# Side-chain replacements in a minibinder for Cas2

The target was the CRISPR-associated endonuclease Cas2 from an unclassified Photobacterium.

Target sequence: MTSSGWRAMWIFVVYDCPMTNSERRHGYQVFHNYLLKRNFLQWQNSLYAKHFATRESAYAERKRIEQVIPEDAKVAFIYLTDKQFGMIDVFYGEAKTPKPQDAPEQFLLL

Starting binder: DEDEDEDEEDDEGLVLSVAAVIIILILIMAKDPESSEEAVEHIENILKVFPDNPKVLRTAIRIFREFAEENPSLKPEFERLAEAFEKALEAQ

All structures and binding effects described here were computational predictions, not experimental measurements.

## 1. I28V + F50V

In the starting binder, the initial reference, Ile28 packed against the target's Leu80, Gln84 and Met87, and Phe50 against its Val14, Asp16 and Lys74. The predicted verdict on I28V + F50V was strongly detrimental. No reliable binding pose emerged, perhaps because two separate contact patches lost nonpolar surface at once.

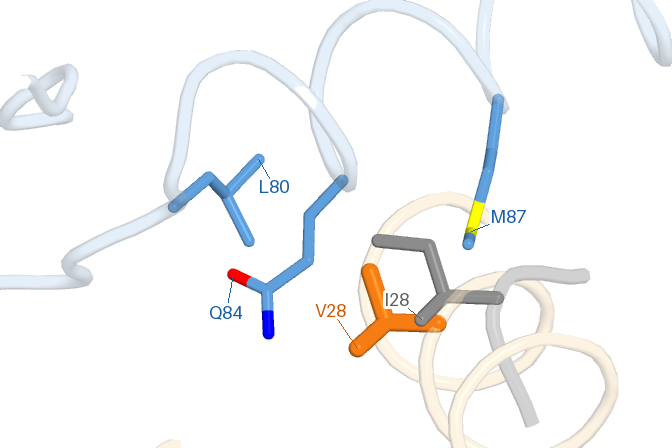
I28V beside the target's Leu80, Gln84 and Met87, with the old side chain gray, the new one orange and target residues blue. Throughout, dashed lines are the polar contacts of just the one model drawn; the description keeps to bonds found in a majority of the models.

## 2. V49W + P51W

Val49 lay against the target strand spanning Lys74, Val75 and Ala76, while Pro51 made no lasting contact. V49W + P51W greatly weakened predicted binding. Trp49 touched only Lys74, Trp51 found no partner, and the binder's Phe50 lost the target's Asp16. The large rings probably fitted poorly along this strand.

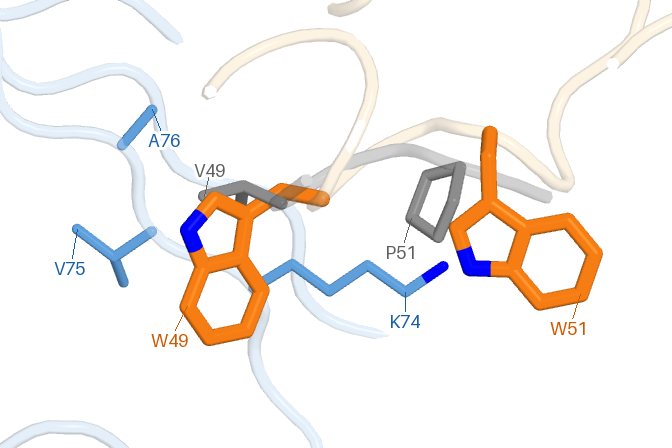
V49W + P51W near the target's Lys74, Val75 and Ala76.

## 3. E8D + L25F + D32R

Glu8 had no stable contact, and Leu25 grazed the target's Ile78 and Leu80. Asp32 formed a salt bridge with the target's Lys83 and touched its Met87. It seemed from the model that E8D + L25F + D32R left affinity far lower. The variant could not be placed with confidence. Repulsion between Arg32 and Lys83 was one plausible cause.

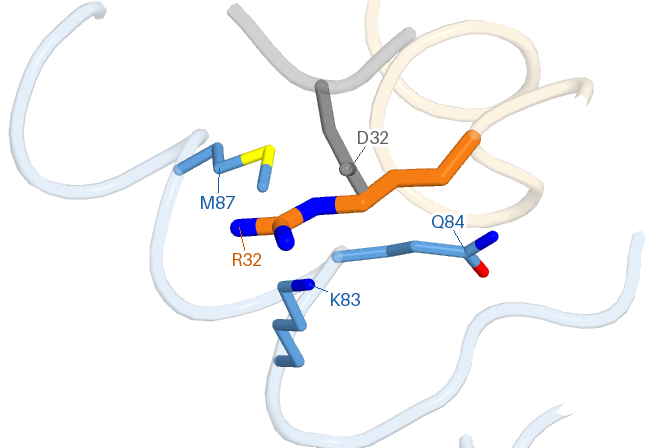
D32R, overlaid on the earlier pose, with the target's Lys83, Gln84 and Met87.

## 4. L25E + I28R + F50M

Leu25 and Ile28 bordered the target's Leu80, and Phe50 covered its Val14. Were L25E + I28R + F50M adopted, the target was expected to be held much more weakly. No dependable pose was found. Charges beside a nonpolar patch are costly to bury, and losing the ring at position 50 may have added to the penalty.

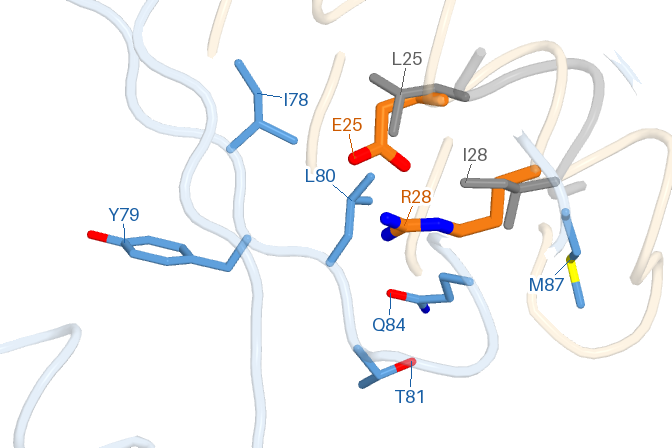
I28R + L25E, overlaid on the earlier pose, near the target's Ile78, Leu80, Gln84 and Met87.

## 5. L14P + E34H + V49I

Leu14 touched the target's Asp16, Val49 met its Lys74 to Ala76, and Glu34 had no regular partner. The computed verdict on L14P + E34H + V49I was detrimental. Pro14 and Ile49 kept those contacts, but the binder's Ser17 shifted its hydrogen bond from the target's Ser46 backbone to Asn45, and Phe50 lost Val14. Proline may have distorted the first helix.

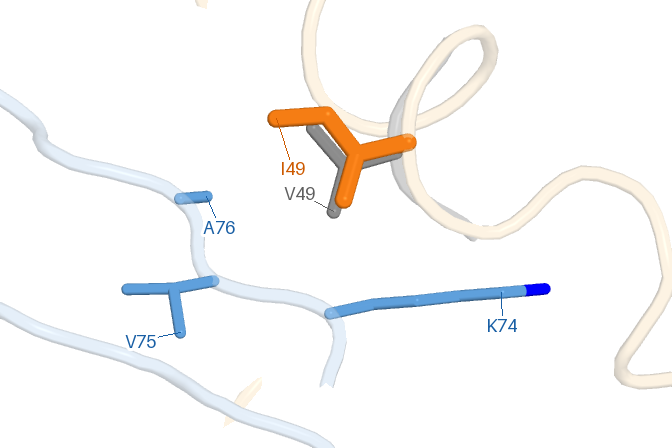
V49I against the target's Lys74, Val75 and Ala76.

## 6. G13L + L16F + S35A

Gly13 brushed the target's Asn45 and Ser46, Leu16 brushed its Gln44, and Ser35 hydrogen-bonded to its Gln84. G13L + L16F + S35A sharply weakened predicted binding. The pose became uncertain. Added bulk may have crowded the target's loop, while alanine could not supply the serine's hydrogen bond.

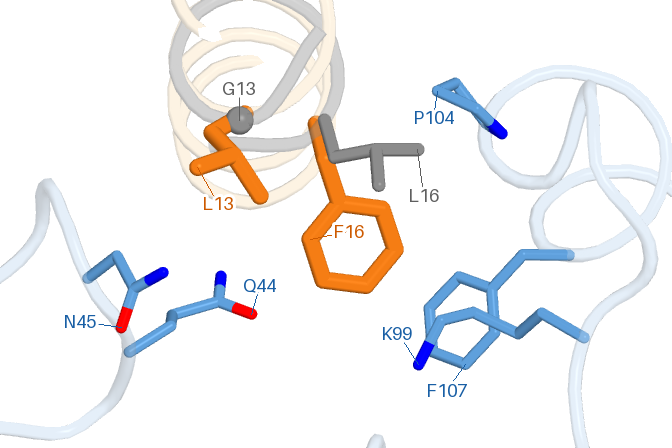
L16F + G13L near the target's Gln44, Asn45 and Phe107.

## 7. K31A + S35V

Lys31 rested on the target's Val90, and Ser35 bonded to its Gln84. Modelled affinity appeared far lower with K31A + S35V. Ala31 touched the target's Met87 and Phe91 instead, and Val35 hardly reached Gln84. A second setback on removing the Ser35 hydroxyl suggested that it mattered, although neither variant isolated it.

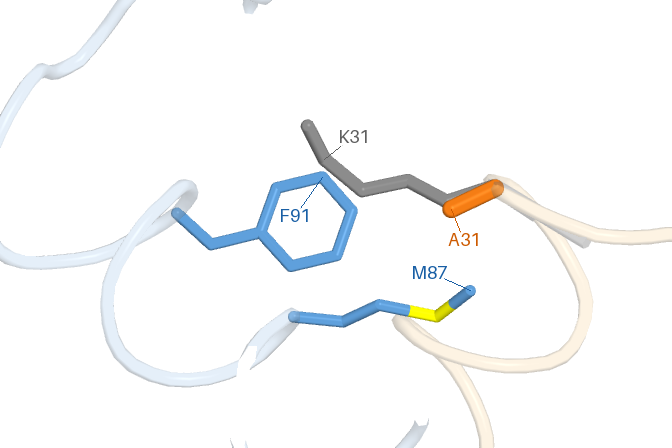
K31A with the target's Met87 and Phe91, the old binder overlaid on the new pose.

## 8. L25Y + H42Y

Leu25 sat at the edge of the target's Ile78 and Leu80. His42 packed against the target's Ile78 and Tyr79 and hydrogen-bonded to the Tyr79 backbone. With L25Y + H42Y in place, the predicted hold on the target would be much weaker. No credible pose resulted. Both larger rings neighbored Ile78, so either might have caused crowding.

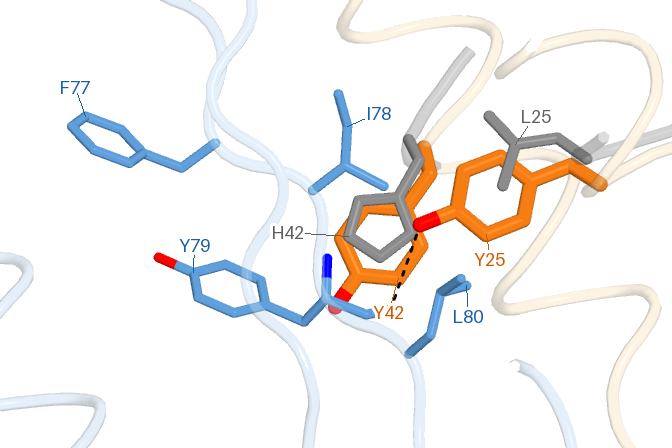
H42Y + L25Y along the target strand from Phe77 to Leu80.

## 9. D10R + I24M

Asp10 touched the target's Met19, and Ile24 its Ile88. The predicted verdict on D10R + I24M was beneficial, and this variant became the reference.

Arg10 formed a salt bridge with the target's Asp16, hydrogen-bonded to its Cys17 backbone and packed along Cys17, Pro18 and Met19. Met24 kept Ile88 and also reached the target's Phe12. The binder's Asp3 and Glu6 now paired with the target's Arg25, and Asp7 bonded to the Met19 backbone. Complementary charge probably anchored the start of the helix, while flexible methionine extended the nonpolar packing. Their separate contributions remained unknown.

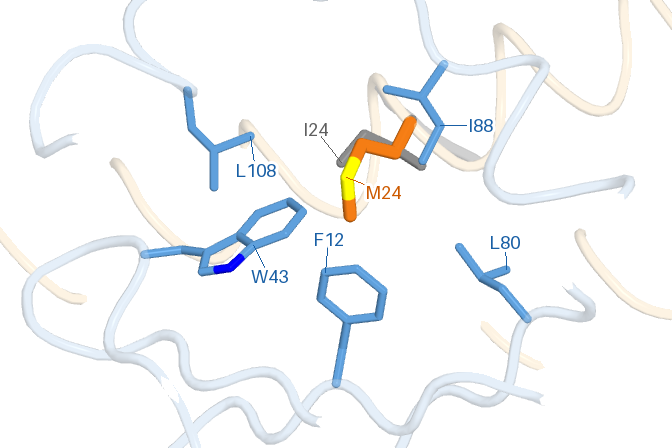
I24M among the target's Phe12, Trp43, Leu80 and Ile88.

## 10. D1N + E41D + H42Y

Asp1 and Glu41 had no persistent contacts, whereas His42 lay on the target's Ile78 and Tyr79. D1N + E41D + H42Y had essentially no effect on predicted binding, and the reference was kept. Tyr42 reproduced both the packing and the backbone hydrogen bond. This tolerance pointed toward L25Y as the difficulty in variant 8, although the background differed.

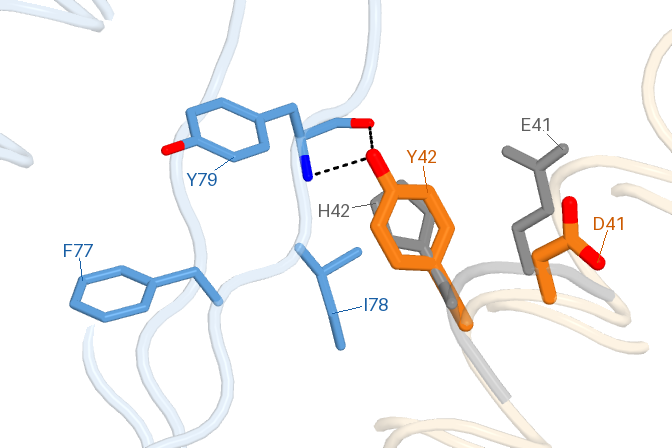
H42Y + E41D beside the target's Phe77, Ile78 and Tyr79.

## 11. D3L + I28G

Asp3 paired with the target's Arg25 and touched its Thr20, while Ile28 covered the patch around Leu80 and Met87. It seemed that D3L + I28G left computed affinity lower. Leu3 made no stable contact, Gly28 only skimmed the target's Gln84, and the binder's Glu38 lost its hydrogen bond to that glutamine. New contacts with the target's Gln44 and Ile78 apparently could not offset the missing charge and packing.

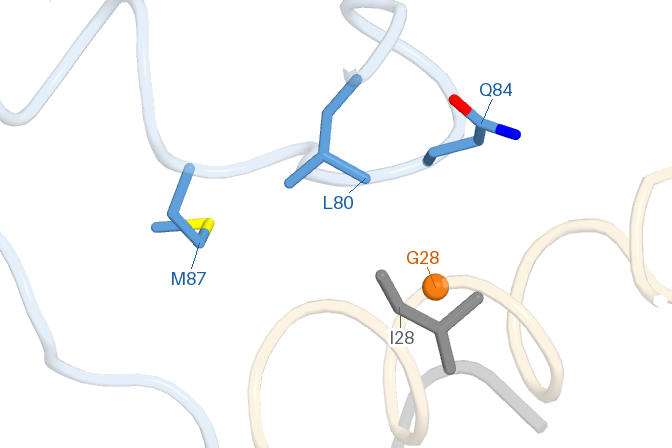
I28G facing the target's Leu80, Gln84 and Met87.

## 12. R10F + V18W + K31S

Arg10 engaged the target's Asp16 to Met19, Val18 grazed its Val14, and Lys31 now bonded to its Met87 backbone. Were R10F + V18W + K31S adopted, the target was expected to be held far more weakly. The binder shifted: Phe10 lost contact, Trp18 met the target's Asp16, and Ser31 met its Phe91. Both salt bridges to Arg25 vanished, consistent with Arg10 having helped position the acidic end of the helix.

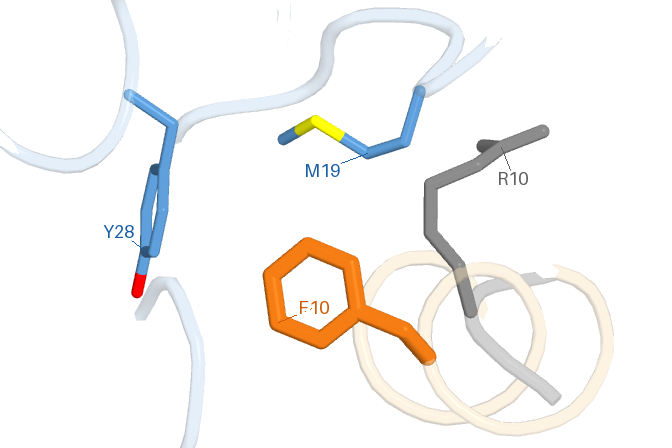
R10F with the target's Met19 and Tyr28, the old binder overlaid on the new pose.

## 13. D3E + V21Y

Asp3 bridged to the target's Arg25, and Val21 nestled against its Leu47 and Ile78. The modelled verdict on D3E + V21Y was strongly detrimental. No trustworthy pose remained. Because glutamate preserved the charge, the likelier cause was tyrosine overfilling a space suited to valine.

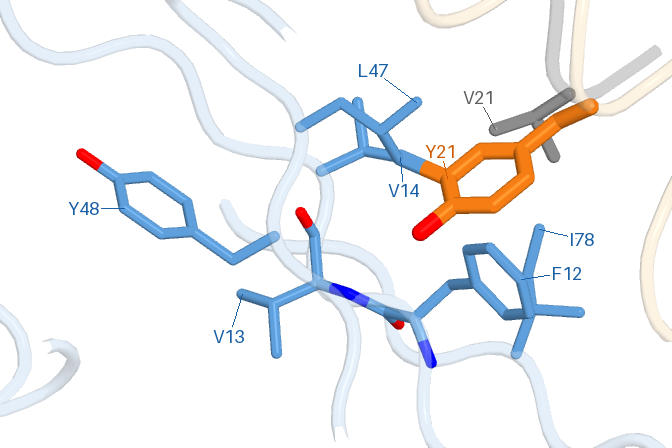
V21Y among the target's Phe12, Val14, Leu47 and Ile78.

## 14. L16Q + S17H + V49I

Leu16 grazed the target's Gln44, Ser17 touched Gln44 and Ser46 and bonded to the Ser46 backbone, and Val49 lay along Lys74 to Ala76. L16Q + S17H + V49I greatly weakened predicted binding. Ile49 kept its contacts, Gln16 had none that lasted, and His17 met the target's Gln44 and Leu47. The binder's Arg10 lost its salt bridge, suggesting that the bulkier histidine had displaced the helix.

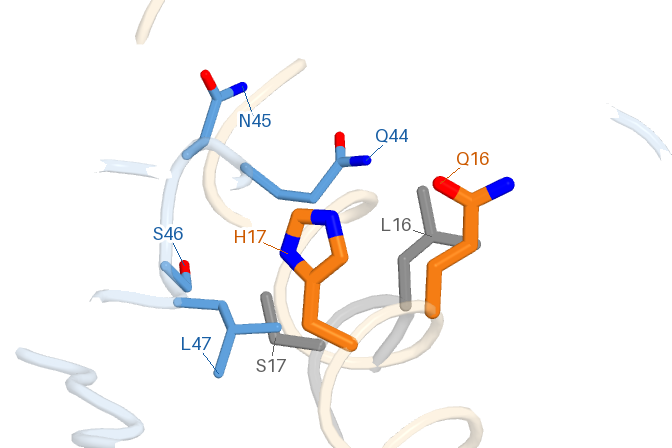
S17H + L16Q beside the target's Gln44 to Leu47.

## 15. S17A + L27T + F67N

Ser17 bonded to the target's Ser46 backbone, while Leu27 and Phe67 had no steady partners in the reference. Predicted affinity appeared higher with S17A + L27T + F67N, and this variant became the reference.

Ala17 packed against Ser46 without the hydrogen bond, Thr27 brushed the target's Met87 and Ile88, and Asn67 stayed off the interface. The binder's Leu16 gained a backbone hydrogen bond to the target's Gln44, and Asp7 packed against its Met19. Small, helix-favoring alanine may have seated the helix better, but no replacement was tested alone.

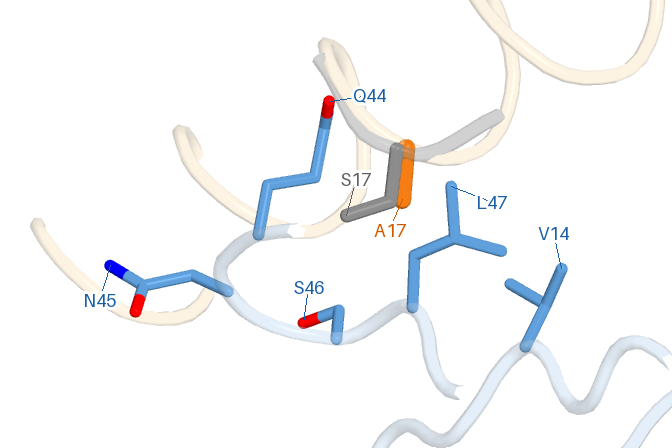
S17A near the target's Val14 and Gln44 to Leu47.

## 16. I28H + V49A + F50P

Ile28 touched the target's Leu80, Gln84, Met87 and Ile88, while Val49 and Phe50 covered its Lys74 to Ala76, Val14 and Asp16. With I28H + V49A + F50P in place, the predicted hold would be far weaker. No convincing pose was obtained, probably because one nonpolar patch received a polar ring while the other lost much of its cover.

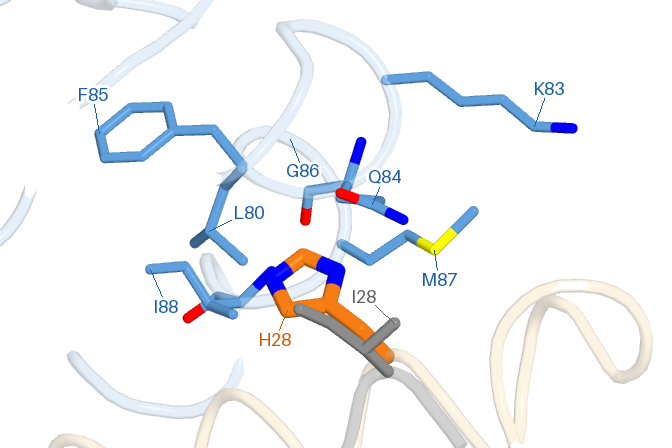
I28H, overlaid on the earlier pose, near the target's Leu80, Gln84, Met87 and Ile88.

## What the predictions favored

The best design was variant 15, which carried D10R + S17A + I24M + L27T + F67N and had a confidently modelled interface.

Final binder: DEDEDEDEERDEGLVLAVAAVIIMLITIMAKDPESSEEAVEHIENILKVFPDNPKVLRTAIRIFRENAEENPSLKPEFERLAEAFEKALEAQ

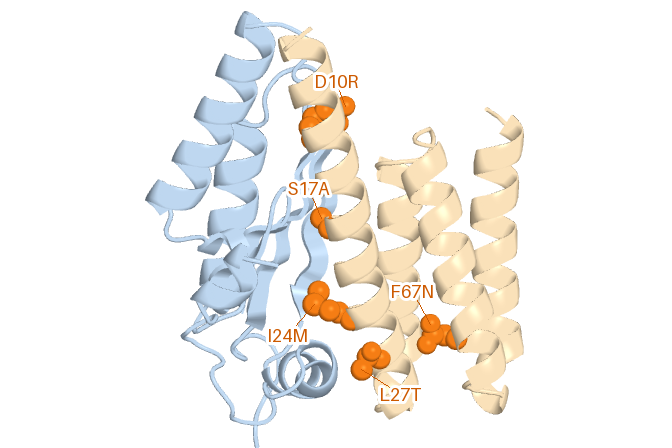
The final complex, with the target pale blue, the binder pale orange and side chains that differ from the start as orange spheres.

The predictions favored a closely fitted nonpolar center: the binder's Val21 on the target's Leu47 and Ile78, Met24 on Phe12 and Ile88, and Ile28 on Leu80 and Met87. Val49 and Phe50 covered a second patch at the target's Val14 and Lys74 to Ala76. Position 17 seemed to suit a small side chain, and position 42 accepted histidine or tyrosine, each bonding to the target's Tyr79 backbone.

Complementary polar groups surrounded this center. The binder's Arg10 faced the target's Asp16, Asp3 and Glu6 faced Arg25, Lys31 faced Asp89, Asp32 faced Lys83, and Asp52 faced Lys74. Ser35 and Glu38 supplied hydrogen bonds to the target's Gln84.

The predictions disfavored variants with added bulk at binder positions 13, 17, 21, 25 or 49, smaller or polar residues at 28, proline in the first helix, or loss of Arg10, Asp32, Ser35 or Phe50. Because every variant combined replacements, each of these preferences remained an inference.